# Shaping a helical minibinder against a TIM barrel protein

The binder covers a patch of loops and short helical stretches on a xylose isomerase-like TIM barrel domain-containing protein from Alphaproteobacteria. This surface mixes exposed aromatic and aliphatic side chains with charged ones. All structures and binding outcomes here are computed, and none is measured.

Target sequence: MTDPAKIFAVNTYSYTFDMSAAECIRHLAQQGYPGFELMMYPGHLWPSEADASTKRDIVRAYEESGTRIVSLNMPNIDLNIVGASPQMREYSLGLLSRFVTLAGELGAPAIVIGPGKANPLFAPSREFLVGHFFKALDHLYPIAKKNGVRLLVENMPFAFLPDAQSLMRTLDEYGNDDIGIIYDVANGHFIGEDPCQGLRTVQKRLGLVHFSDTGKSVYRHDAVGLGDVPFAAVPPVLEEVGYSELPVLEVISRNPDVDTIDSARKLAALGYKARS

Starting binder, 76 residues: MDFFEEYFAQKMNIEARIGKLKYQLRQLEEKGKENSPEYKKLEEELEEALQELAFLMFDFMPKAPFYERQRRRKRR

A model of the two together, with the target as the first chain:
């Protein structure tokens, strides 16, 4: 309606190597964004670096600007909860447990995780992958609940649950309605899933939405307009599924200050509206 | 750009394409179309992507930019 920045929370991926989390909150709040998804990465936000004064400064940054953290996001580059090695799985769970605890300490209501990745050259059975995913949820959910944090599992093309239907079926099989989903429209679009149908499929678990652009030939998280995600069709679907949170811009760019607001403007022109 | 940064970007893109192909094959299986020309084409593409990934991961040293050669020619 008024300022396009007010429609969206911003994921901090493109700022991760440039500034700390607190600096990033102040920077983006000054640009008018009401909320943030903070990436977990050393130098930006990391459990062993987040002493009491660092955590206080992060909280002060969003409180003084009247903004909020919507989630912490765990990059799935170095970790794998369904990895073949028991040591990888154990390390991944230990670190994710610290991230969940940190999210609670910072007042973040959610953490974003992937379901894990199968090695495509040595593909494990579904039983192995789902079994270790469920063990990971058994471990993480009580910690998340205790900390007031919701676990949101993301659809990712390279994960063993890449699409809306496989996420919903597998989480329904696990049997905990409090485990949520973050739906990434670019990830869905890239694999050939209709993102509008993806959103409908995950409706009962939908906690957050990621927006960025991609084509179907090369996997991207670009500024809006550089791919062909059907963004014009999304706003009525968000209303249909009762989506009530800030949607998250996850634009990966070498010029994120420009590309993020340009994306917000393009989406506003398509009928995306600020939350009241 | 660091060779290892380029390597991991290429690896992630091939793995995402493998994930896409596996999803699309599953969609056709759910429709009972395992014998269709579309399914066979996607199987061939998946095999090609898997071979591409194996070649990247197991033969990457012969394809890596030779740092010393780049230093002699491209550091000017």
């Amino acid at each position: 309606m008024t300022d396009p920045a007010k429609i969206f929370a911003v994921n901090t991926y493109s700022y991760t190597f440039d500034m700390s989390a607190a600096e990033c909150i102040r920077h983006l709040a000054q640009q008018g964004y009401p909320g943030f998804e903070l990436m977990m990465y050393p130098g930006h936000l990391w459990p062993s670096e987040a002493d009491a004064s660092t955590k206080r400064d992060i909280v002060r940054a969003y409180e003084e600007s009247g903004t909020r953290i919507v989630s912490l996001n765990m990059p799935n580059i170095d970790l794998n909860i369904v990895g073949a090695s028991p040591q990888m799985r154990e390390y991944s769970l230990g670190l994710l447990s610290r991230f969940v605890t940190l999210a609670g300490e910072l007042g973040a209501p959610a953490i974003v995780i992937g379901p894990g990745k199968a090695n495509p050259l040595f593909a494990p059975s579904r039983e192995f992958l789902v079994g270790h995913f469920f063990k990971a949820l058994d471990h993480l959910y009580p910690i998340a609940k205790k900390n007031g944090v919701r676990l949101l599992v993301e659809n990712m093309p390279f994960a063993f649950l890449p699409d809306a239907q496989s996420l919903m079926r597998t989480l329904d099989e696990y049997g905990n309605d409090d485990i949520g989903i973050i739906y990434d429209v670019a990830n869905g679009h890239f694999i050939g899933e209709d993102p509008c149908q993806g959103l409908r499929t995950v409706q009962k678990r939908l906690g957050l939405v990621h927006f960025s652009d991609t084509g179907k030939s090369v996997y991207r998280h670009d500024a809006v307009g550089l791919g062909d995600v059907p963004f014009a069709a999304v706003p009525p679907v968000l209303e249909e599924v009762g989506y009530s949170e800030l949607p998250v811009l996850e634009v990966i760019s070498r010029n994120p200050d420009v590309d993020t607001i340009d994306s917000a403007r393009k989406l506003a022109a398509l009928g995306y509206k600020a939350r009241s | 750009m660091d060779f290892f940064e380029e390597y991991f970007a290429q690896k992630m893109n091939i793995e995402a394409r493998i994930g896409k192909l596996k999803y699309q094959l599953r969609q056709l299986e759910e429709k009972g179309k395992e014998n269709s020309p579309e399914y066979k084409k996607l199987e061939e593409e998946l095999e090609e992507a898997l071979q591409e990934l194996a070649f990247l991961m197991f033969d990457f040293m012969p394809k890596a930019p030779f740092y010393e050669r780049q230093r002699r020619r491209k550091r000017r």

On the binder's first helix, Met12 rests on target Phe158, Ala16 on target Pro157, Phe190 and Tyr219, and Lys20 and Tyr23 around target Ile191. Binder Glu15 and Arg26 form salt bridges with target Lys117 and Asp163. The second helix covers target Pro120 and Leu121. Each variant is made from the best design so far, called the template, and compared with it.

## 1. N13Q/K20A/Q51A

N13Q/K20A/Q51A is predicted to boost binding and becomes the template. Binder Asn13 only grazes the target, whereas the longer Gln13 lies against target Tyr219 and hydrogen-bonds to its backbone. Binder Ala20 gives up lysine's hydrogen bond to the target Lys216 backbone but still meets target Phe190 and Ile191. Binder position 51 makes no lasting contact either way. Glutamine's reach plausibly helps, though no change is isolated.

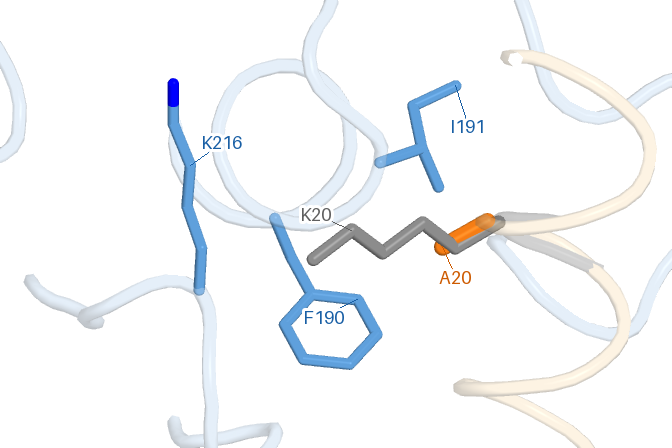
K20A beside target Phe190, Ile191 and Lys216, with the old side chain gray, the new one orange and target residues blue. The close-ups each come from a single predicted structure, whose polar contacts are dashed; a bond that most other predictions lack is treated as absent in the text.

## 2. M12L

With M12L, predicted affinity is about the same, and the template stays. The template's Met12 leans on target Tyr219, while leucine meets target Phe158, apparently an even trade of hydrophobic contacts.

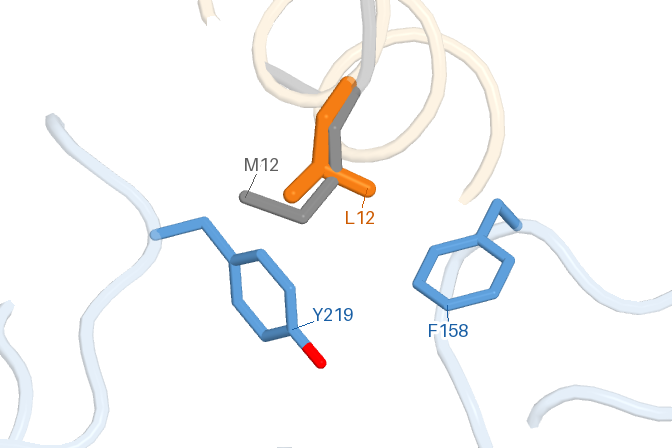
M12L with target Phe158 and Tyr219.

## 3. Q13H/A20G/Q24M

Q13H/A20G/Q24M is expected to be a far weaker binder and is dropped. Binder His13 keeps the backbone hydrogen bond to target Tyr219, so suspicion falls on the other changes. Binder Gly20 lacks the methyl group that meets target Phe190 and Ile191, and glycine tends to destabilize helices. Binder Met24 cannot replace glutamine's hydrogen bond to the target Ile191 backbone.

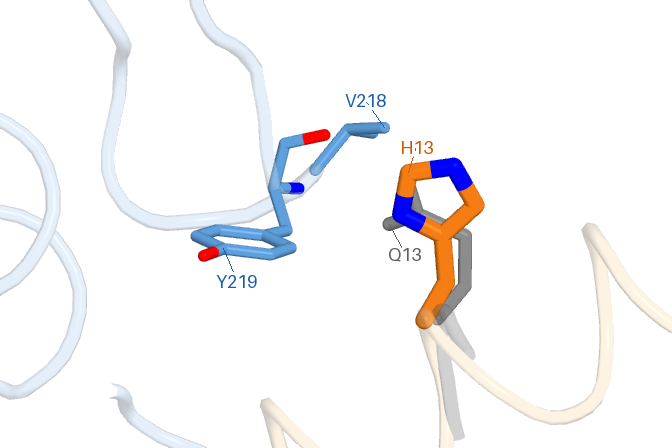
Q13H beside target Val218 and Tyr219.

## 4. E15Q/Q24M/R26P

E15Q/Q24M/R26P is predicted to diminish binding greatly and is discarded. The binder cannot be placed reliably, so its new contacts are unknown. The changes remove the charges that pair with target Lys117 and Asp163, along with the amide that bonds to target Ile191. Proline, lacking a backbone amide hydrogen, may also disrupt the first helix.

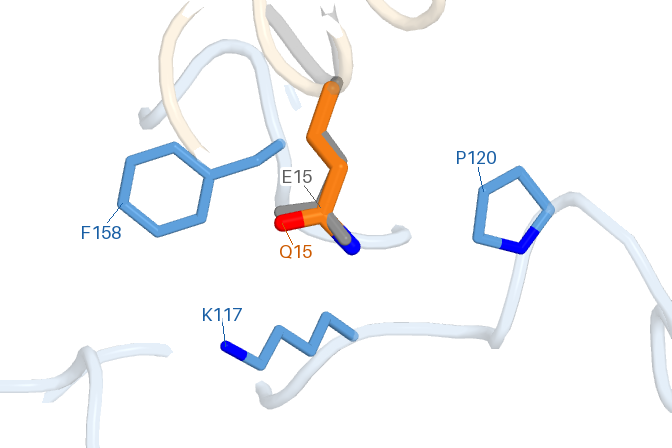
E15Q near target Lys117, Pro120 and Phe158.

## 5. F55A

F55A leaves predicted affinity essentially unchanged and is not kept. Neither side chain at this second-helix position engages the target steadily. Binder Phe58 loses its contact with target Leu121, which suggests that contact is dispensable.

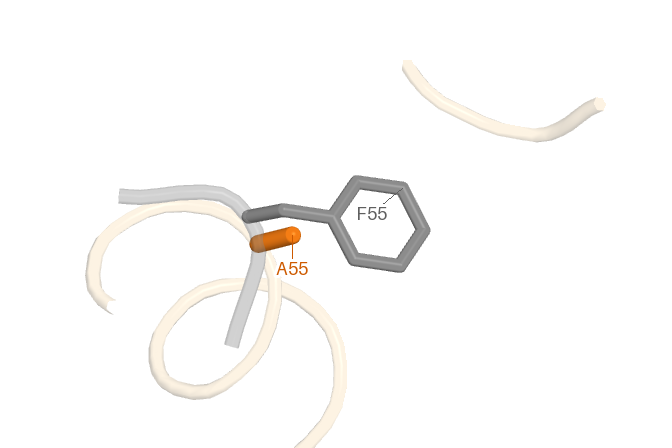
F55A, with no target residue close enough to draw.

## 6. P62I

P62I is superior by the score and becomes the template. Neither residue at this second-helix position holds a target contact, and binder Phe58 again leaves target Leu121, so contacts do not explain the gain. Replacing a proline may let the helix form more regularly.

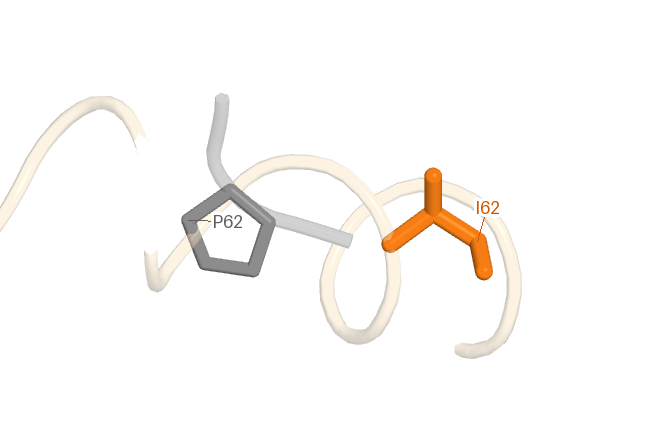
P62I, with the old binder laid onto the new pose and no target residue near enough to draw.

## 7. Y7F

Y7F is expected to bind about as well as the template, which stays. The deleted hydroxyl belongs to a first-helix residue with no stable target contact before or after. Binder Leu50 slips off target Leu121 at no evident cost.

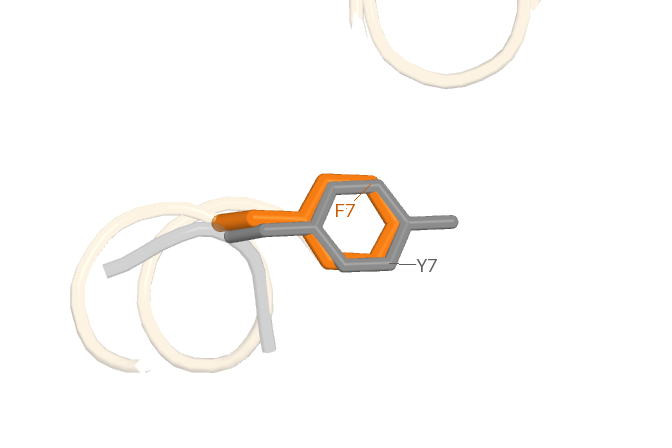
Y7F, with no target residue within drawing range.

## 8. Q13H/A16G/L53M

Predicted affinity is far lower for Q13H/A16G/L53M, and it is set aside. This time binder His13 rests on target Val218, without the hydrogen bond to target Tyr219. Binder Ala16 fits against target Phe190 and Tyr219, whereas glycine only skims the surface. Binder Met53 keeps target Pro120 but loses Leu121. All three positions give up contacts, and the penalty may be shared.

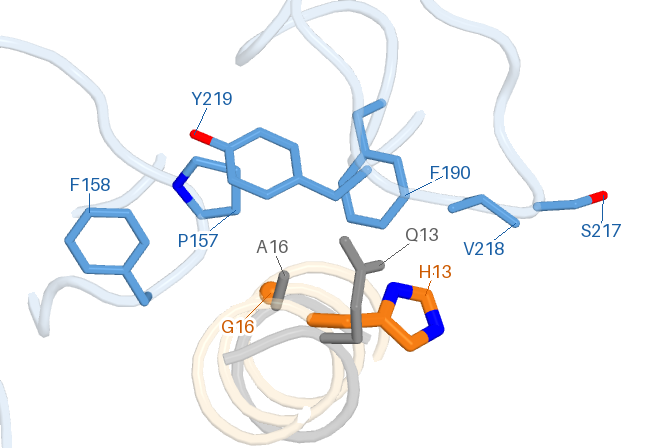
A16G and Q13H among target Pro157, Phe158, Phe190, Val218 and Tyr219.

## 9. M12L/K31E/E48Q

M12L/K31E/E48Q is level with the template by the score and is not adopted. Binder Leu12 settles on target Phe158, which Met12 only brushes in this template. Binder positions 31 and 48 make no sustained target contact, which may be why altering their charges has little apparent effect.

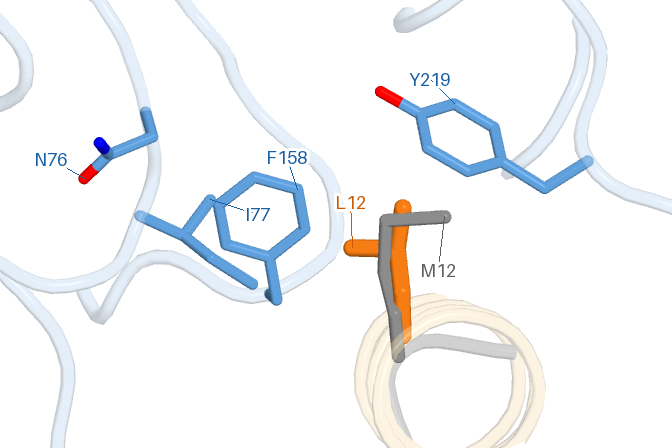
M12L with target Asn76, Ile77, Phe158 and Tyr219.

## 10. M12L

Made alone on the current template, M12L again leaves predicted affinity about the same, so methionine stays. Leucine's closer fit against target Phe158 recurs, and the result suggests that the charge changes in the previous variant hide no benefit.

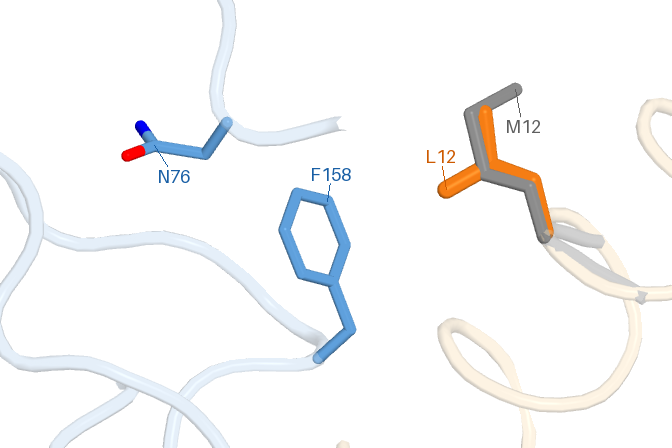
M12L near target Asn76 and Phe158.

## 11. R17M

R17M is predicted neither to boost nor to diminish binding, and is not kept. Binder Arg17, on the first helix, lightly touches target Phe190 and Lys216. Methionine sits more firmly on that phenyl ring, but the added hydrophobic contact seems to buy little.

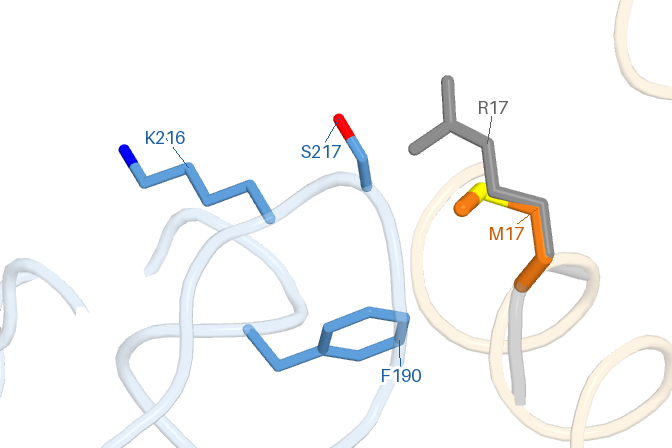
R17M beside target Phe190, Lys216 and Ser217.

## 12. E15W/R17A/L50F

E15W/R17A/L50F is inferior by the score and is dropped. Binder Trp15 spreads over target Lys117, Pro120 and Phe158 but forfeits glutamate's salt bridge. Binder Ala17 hardly reaches target Phe190, and binder Phe50 keeps target Pro120 while losing Leu121. Elsewhere, binder Met12 gains contact with target Phe158, and the template's salt bridge from binder Glu30 to target Arg169 disappears. The extra packing perhaps cannot repay the lost charge pairs.

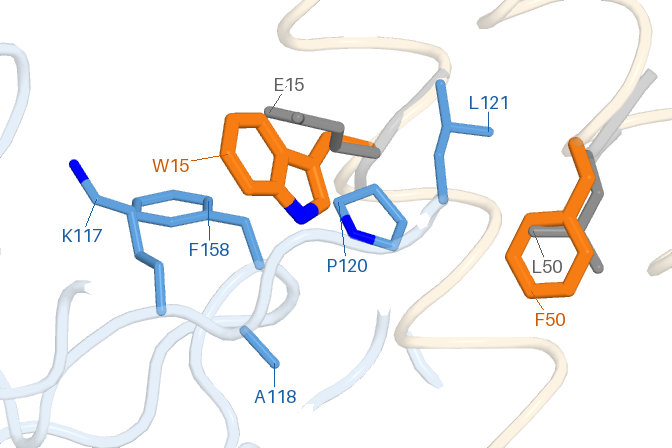
E15W and L50F around target Lys117, Pro120, Leu121 and Phe158.

## 13. Q13Y/R17K/R26G

A weaker binder is expected from Q13Y/R17K/R26G, so the template stands. Bulky binder Tyr13 loses the hydrogen bond and close fit to target Tyr219, while binder Lys17 remains marginal. Binder Gly26 cannot pair with target Asp163, and the bridge to target Arg169 also goes. These lost polar contacts are a likely cause, possibly compounded by glycine loosening the helix.

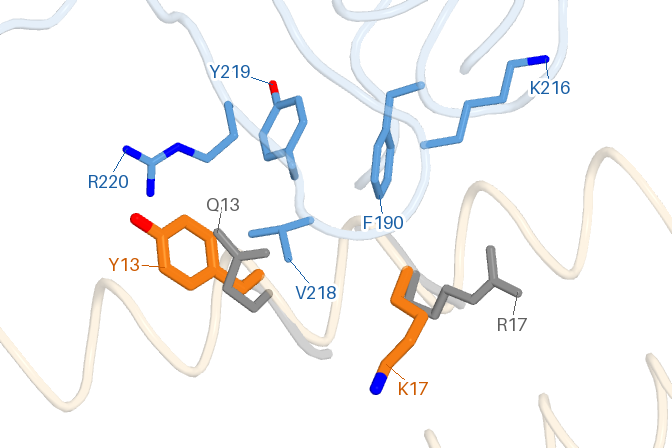
Q13Y and R17K with target Phe190, Lys216, Tyr219 and Arg220.

## 14. E30W

E30W makes no clear difference to predicted affinity and is not carried forward. Binder position 30 swaps its salt bridge with target Arg169 for a tryptophan resting on target Gln165. Either the two contacts are comparable or neither matters much.

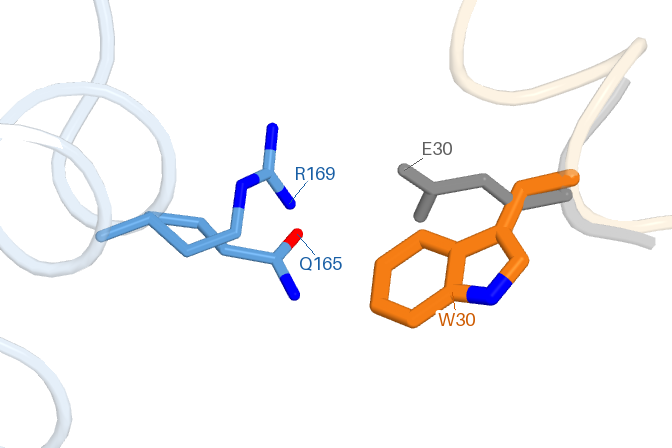
E30W beside target Gln165 and Arg169.

## 15. R17M/Q24R/L50Y

By the score, R17M/Q24R/L50Y roughly matches the template, which is retained. Binder Arg24 hydrogen-bonds to the backbones of target Phe190, Ile191 and Lys216, where glutamine bonds only to Ile191. Binder Met17 meets target Phe190 and Ser217, and binder Tyr50 still covers target Pro120 and Leu121. The bridge to target Arg169 is lost. Extra hydrogen bonds may gain little when they displace water and immobilize a long side chain.

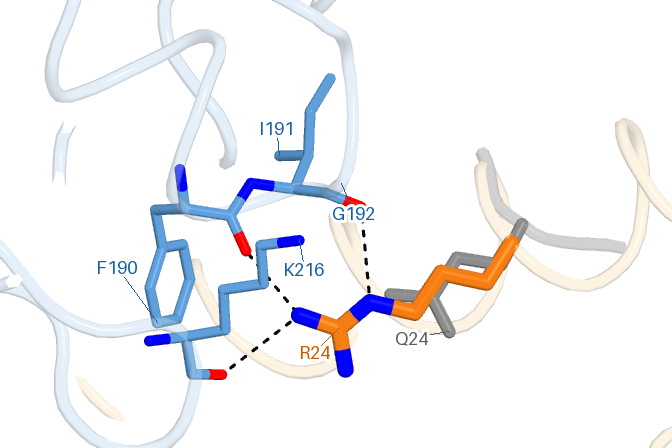
Q24R with target Phe190, Ile191, Gly192 and Lys216.

## 16. E15A/A20V/A54L

For E15A/A20V/A54L, predicted affinity is much lower, and the variant is rejected. No trustworthy binding arrangement emerges, so only the old contacts offer clues. Binder Ala15 cannot form a salt bridge with target Lys117. Binder Ala20 and Ala54 already touch target Ile191 and Leu121, respectively, so larger side chains may push the surfaces apart.

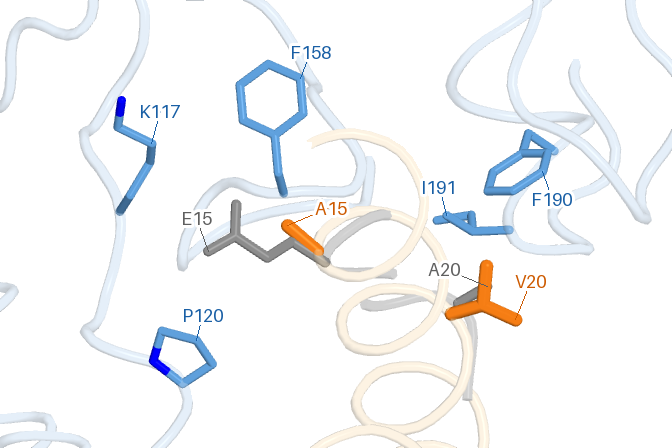
A20V and E15A among target Lys117, Pro120, Phe158, Phe190 and Ile191.

## The final design

The best design is variant 6, which carries N13Q/K20A/Q51A/P62I. It is expected to be a far stronger binder than the starting design, and its interface is predicted with confidence.

Final sequence: MDFFEEYFAQKMQIEARIGALKYQLRQLEEKGKENSPEYKKLEEELEEALAELAFLMFDFMIKAPFYERQRRRKRR

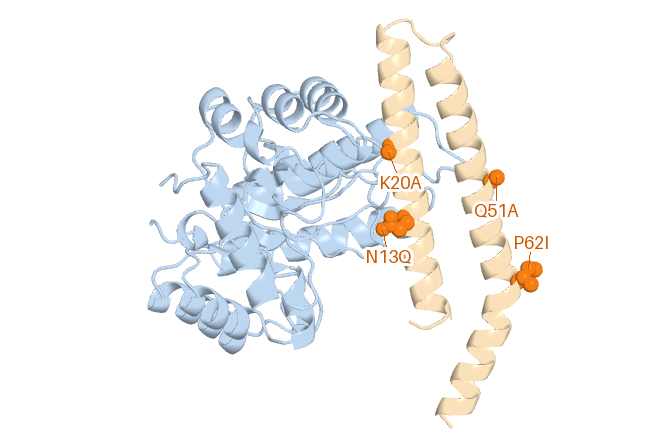
The whole final complex, with the target pale blue, the binder pale orange and side chains that differ from the start as orange spheres.

## What this target wants from a binder

The predictions favor a helix that presents small side chains to target Phe190, Ile191 and Tyr219, with alanine at binder positions 16 and 20. Hydrogen-bond donors flank them: binder Gln13 reaches the backbone of target Tyr219, and binder Gln24 that of target Ile191, where arginine also appears acceptable. Binder Glu15 and Arg26 complement target Lys117 and Asp163.

Hydrophobic binder residues Ile18, Leu50, Leu53 and Ala54 cover the target loop bearing Pro120 and Leu121, while binder Tyr23 lies across target Ile191. Binder positions 18 and 23 are never varied, so their preferences are untested. Binder positions 12, 17 and 30 tolerate the hydrophobic replacements tried singly, without predicted gain.

The predictions argue against glycine at the interface, proline within the helices, loss of the charges at binder positions 15 and 26, and added bulk at binder positions 13, 20 and 54. Most of these cautions are inferred from combined changes. The only isolated gain comes from replacing binder Pro62 with isoleucine, which suggests that the helix supporting the contacts deserves attention too.